Biochemist: The target is alkaline shock protein 23 from Yanshouia hominis: MNERIHEGAVGTLRISKEVLVTIAGTAASEVEGVESLAASPVDFKGMLSRRSFPKAVNIALNDDMAEITLHLVLKRGVKIPVISEKVQKAVKESIQSMTAITVSKVNIFVEGIAYEAGEQQA

The starting binder is a nanobody: QVQLVESGGGLVRTGGSLRLSCAASGSISGFKFYKWYRQAPGLQREWIATILTEKIVMYASSVEGRFTGSRENEETVYLYLNNLEPEDTAVYYCEVFLVRTQKSYWGQGTQVTVSS

How does it sit?

Structural biologist: All three CDR loops meet a helical surface of the target. Numbering sequentially along each chain, the binder's Phe33 and Leu52 lie against target Ile23 and Met98, while its Arg100 forms a salt bridge with target Glu30. Every structure and outcome here is predicted, and none is measured.

Biochemist: With that as the baseline, what does Thr53Gln in CDR2 do?

Structural biologist: Predicted affinity is much lower. Thr53 only grazes target Thr22, yet with glutamine the binder has no reliable placement. So faint a contact doesn't explain the loss.

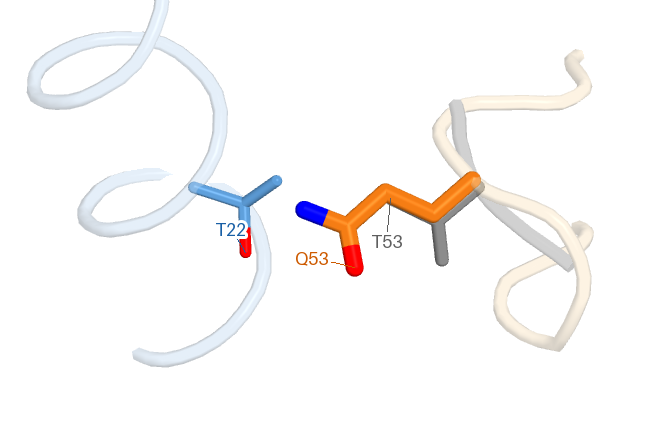
Thr53Gln overlaid on the baseline near target Thr22, with the old side chain gray, the new one orange and target residues blue. Only one of the repeated predictions is pictured each time, with dashes for its possible hydrogen bonds; the text follows the consensus of the predictions, so the two can differ.

Biochemist: And Val99Ser in CDR3?

Structural biologist: It is predicted to destabilize the complex greatly. Val99 nestles against target Thr26, Ala27 and Glu30. Serine leaves the binding mode uncertain, perhaps because it is too small and polar for that spot.

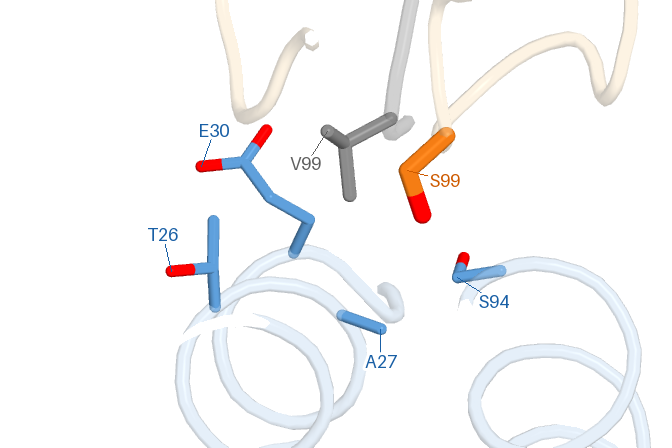
Val99Ser overlaid on the baseline, with target Thr26, Ala27, Glu30 and Ser94.

Biochemist: What about Phe97Leu, in the same loop?

Structural biologist: The modelled interface deteriorates sharply. The binder's ring covers target Ser94, Ser97 and Met98, whereas the leucine design finds no convincing fit. Leucine is hydrophobic too, but probably lacks the necessary broad, flat face.

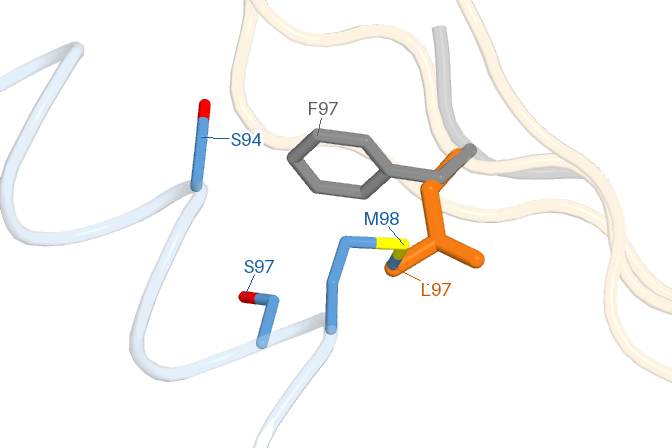
Phe97Leu overlaid on the baseline, with target Ser94, Ser97 and Met98.

Biochemist: How does Lys35Gly in CDR1 fare?

Structural biologist: Predicted affinity is far lower. Lys35 hydrogen-bonds to the backbone of target Ser97 and leans on Met98. Glycine has no side chain for either job, which may be why the docking becomes doubtful.

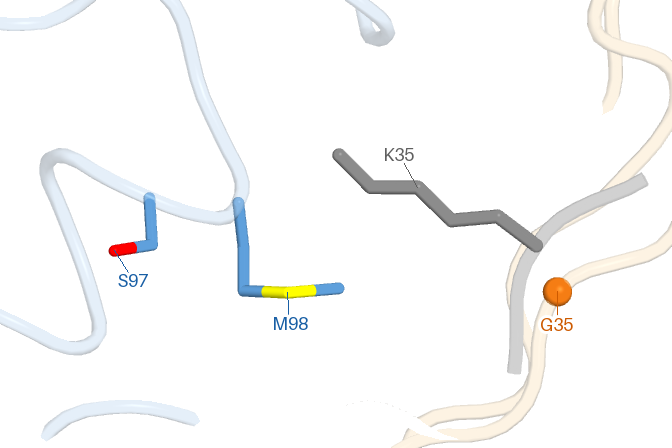
Lys35Gly beside target Ser97 and Met98.

Biochemist: What happens with Phe97Pro?

Structural biologist: This is predicted to destabilize the complex severely, with no dependable arrangement emerging. Proline removes the aromatic cover over target Ser94, Ser97 and Met98, and might also distort the binder's backbone.

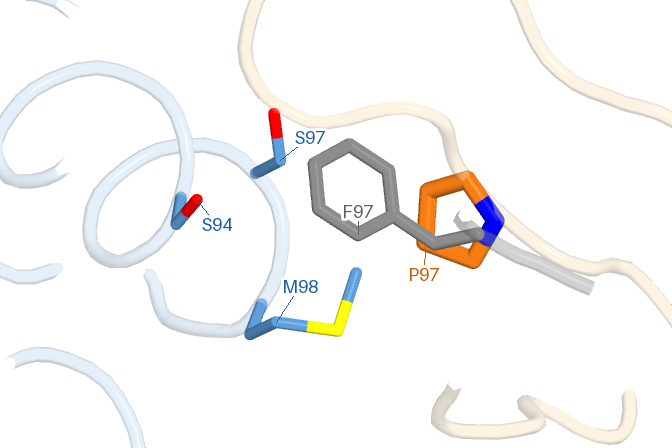
Phe97Pro overlaid on the baseline, with target Ser94, Ser97 and Met98.

Biochemist: And Gly30Asp in CDR1?

Structural biologist: The modelled interface deteriorates badly. The binder's glycine just brushes target Glu30. Aspartate makes no lasting contact, and binder Arg100 stops packing against that glutamate. Repulsion between the two acids is a plausible cause.

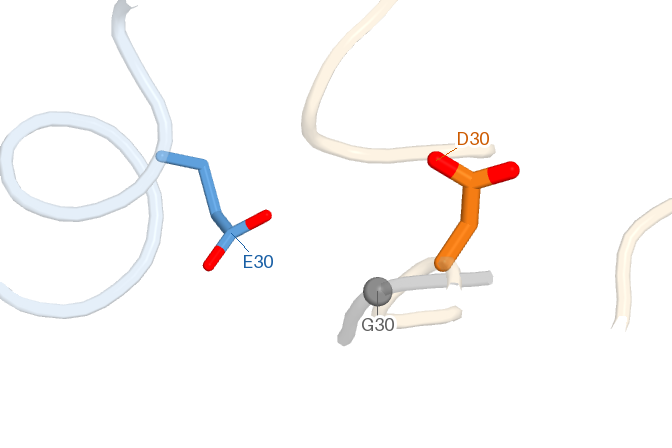
Gly30Asp near target Glu30.

Biochemist: What does Arg100Asn do in CDR3?

Structural biologist: It makes predicted affinity much lower. Arginine both lies along target Glu30 and pairs with its charge. Asparagine is shorter and neutral, so losing the salt bridge probably contributes to this design's uncertain placement.

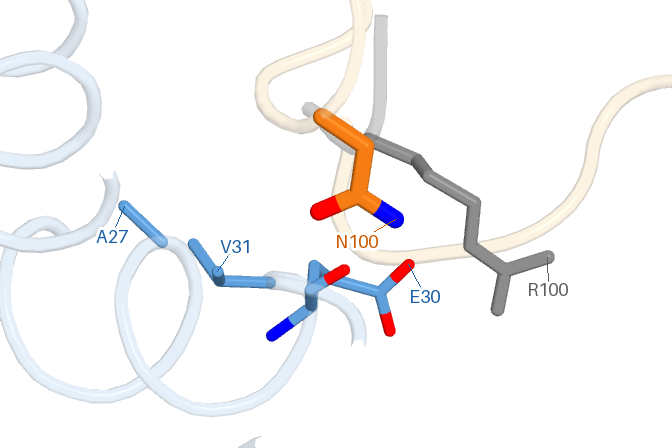
Arg100Asn overlaid on the baseline, with target Ala27, Glu30 and Val31.

Biochemist: How about Met58Asn in CDR2?

Structural biologist: The modelled interface deteriorates greatly. Met58 rests on target Val19, a hydrophobic pairing that a short polar amide would presumably struggle to replace. No clear binding mode remains.

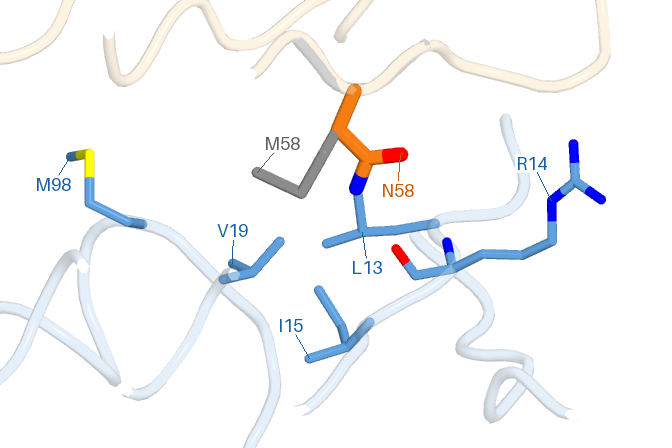
Met58Asn overlaid on the baseline, with target Leu13, Ile15, Val19 and Met98.

Biochemist: And Val99His?

Structural biologist: Histidine is predicted to destabilize the complex heavily, and the binder's position becomes unreliable. Its polar ring may be too bulky for valine's place against target Thr26, Ala27 and Glu30.

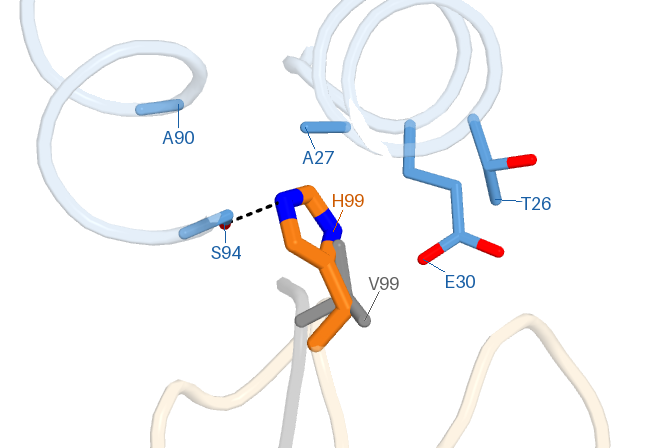
Val99His among target Thr26, Ala27, Glu30, Ala90 and Ser94.

Biochemist: What comes of Ile56Arg in CDR2?

Structural biologist: Predicted affinity is far lower. Ile56 sits against target Glu18 and Thr22. Arginine could in principle pair with the glutamate, but no trustworthy complex appears, suggesting that compact nonpolar packing matters more here.

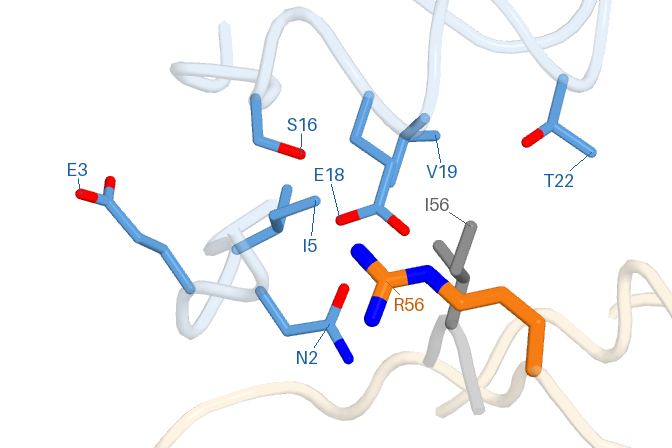
Ile56Arg near target Glu18, Val19 and Thr22.

Biochemist: What about Gln102Glu in CDR3?

Structural biologist: The modelled interface deteriorates steeply. Gln102 touches target Ala90 and hydrogen-bonds to both the backbone and side chain of Ser94. Glutamate keeps the shape but cannot donate those bonds, and brings negative charge near target Glu93. Either could explain why the docking is left in doubt.

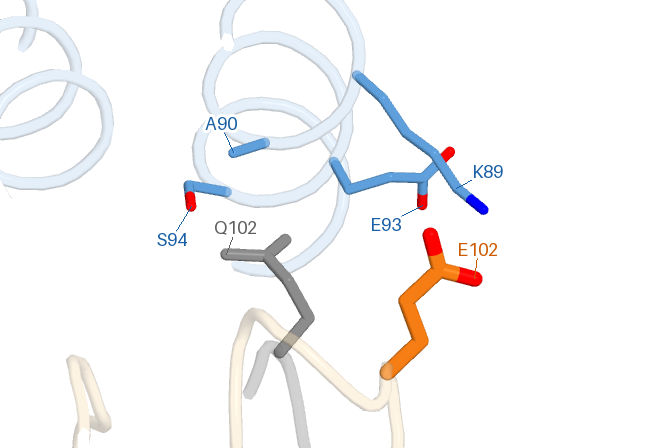
Gln102Glu with target Lys89, Ala90, Glu93 and Ser94.

Biochemist: And Leu52Thr in CDR2?

Structural biologist: It is predicted to destabilize the complex substantially. Leu52 spans target Ile23 and Met98. The threonine design has no well-defined fit, probably because a shorter, more polar side chain covers that greasy pair poorly.

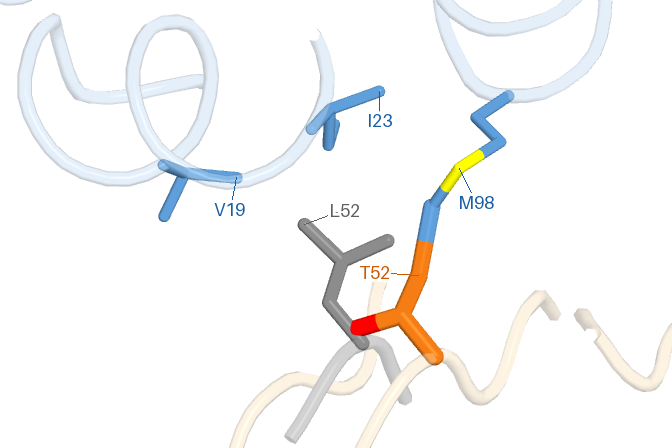
Leu52Thr with target Val19, Ile23 and Met98.

Biochemist: How does Phe31Asn in CDR1 fare?

Structural biologist: Predicted affinity is higher. Phenylalanine simply lies against target Thr26 and Glu30. Asparagine keeps both contacts and adds hydrogen bonds to Glu30, including one involving backbone. A neutral hydrogen-bond donor seems to suit this acidic spot better than a nonpolar ring. This design becomes the baseline.

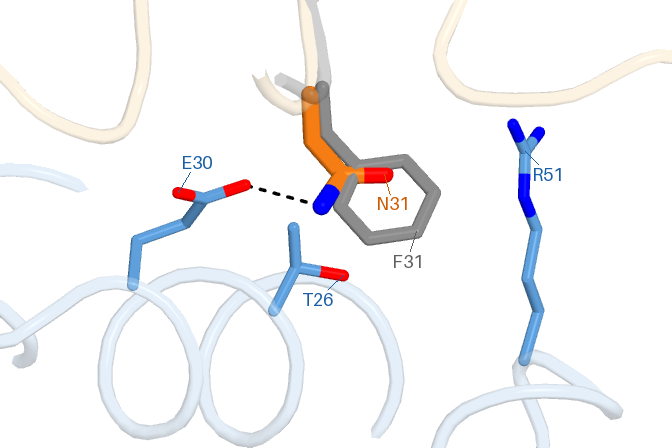
Phe31Asn with target Thr26, Glu30 and Arg51, the earlier binder overlaid on the new complex.

Biochemist: What does adding Phe97Tyr do?

Structural biologist: The modelled interface improves. Tyrosine preserves the ring's contacts with target Ser94, Ser97 and Met98 and gains a hydrogen bond to Ser94, while binder Gln102 gives up its bond to that serine's side chain. The exchange appears favorable, perhaps because the new partner is a ring already seated there. The baseline now carries Phe31Asn+Phe97Tyr.

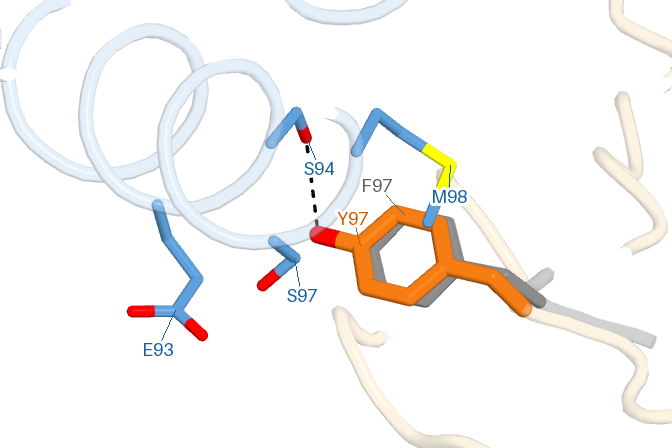
Phe97Tyr with target Glu93, Ser94, Ser97 and Met98.

Biochemist: And Val99Ile on that baseline?

Structural biologist: Predicted affinity is much lower. Isoleucine meets the same target residues as valine, Thr26, Ala27 and Glu30, so the contacts don't explain it. Given serine and histidine as well, I infer that this site is particular about size and shape.

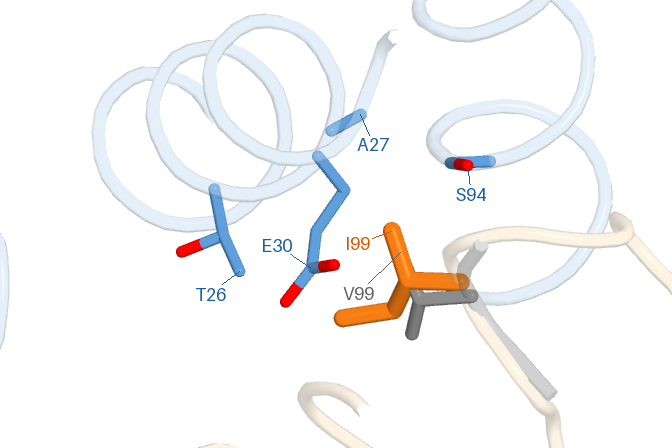
Val99Ile with target Thr26, Ala27, Glu30 and Ser94.

Biochemist: What about Tyr97Arg?

Structural biologist: Arginine is predicted to destabilize the complex strongly. It keeps contact with target Met98 and hydrogen-bonds to Ser97, but loses tyrosine's packing on both serines and its bond to Ser94. Elsewhere, binder Leu52 leaves Met98, binder Gln102 shifts from Ala90 to Ser94, and binder Trp47 picks up target Leu13. As with leucine and proline, the missing aromatic ring is the likely problem.

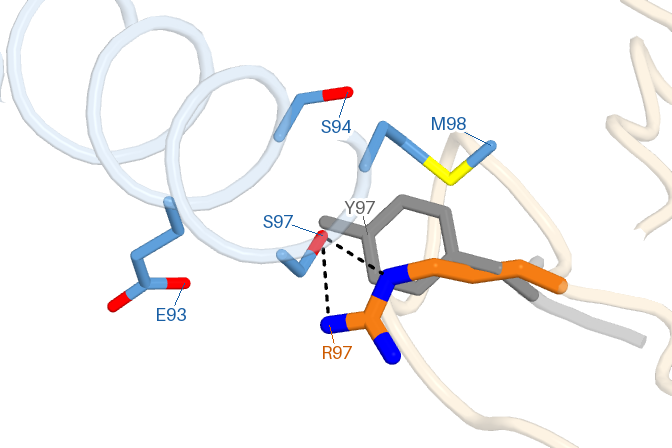
Tyr97Arg with target Glu93, Ser94, Ser97 and Met98.

Biochemist: Which design is best overall?

Structural biologist: Phe31Asn+Phe97Tyr, with a confidently modelled interface and much higher predicted affinity than the start. Its sequence is: QVQLVESGGGLVRTGGSLRLSCAASGSISGNKFYKWYRQAPGLQREWIATILTEKIVMYASSVEGRFTGSRENEETVYLYLNNLEPEDTAVYYCEVYLVRTQKSYWGQGTQVTVSS

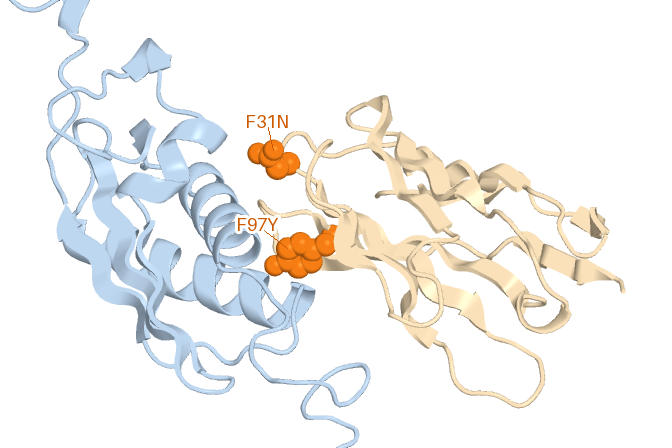
The final complex, with the target pale blue, the binder pale orange and the Phe31Asn and Phe97Tyr side chains as orange spheres.

Biochemist: So what does this target want from a binder?

Structural biologist: The predictions favor a hydrophobic center bordered by well-placed polar groups. Binder Leu52 and Met58 cover target Ile23, Met98 and Val19, while Ile56 rests on Glu18 and Thr22. Phe33 joins that center, though it is never varied. Binder position 97 does best with an aromatic ring, preferably tyrosine, which also bonds to target Ser94, and position 99 with valine.

Around these, the predictions favor binder Asn31 and Arg100 facing target Glu30, Lys35 reaching the backbone of target Ser97, and neutral Gln102 beside target Ala90 and Glu93. They argue against acids at binder positions 30 and 102, polar replacements at 52, 56 and 58, shortening Lys35 or Arg100, and removing the ring at 97. Even modest-looking mutations, such as Thr53Gln or Val99Ile, can carry a large predicted cost.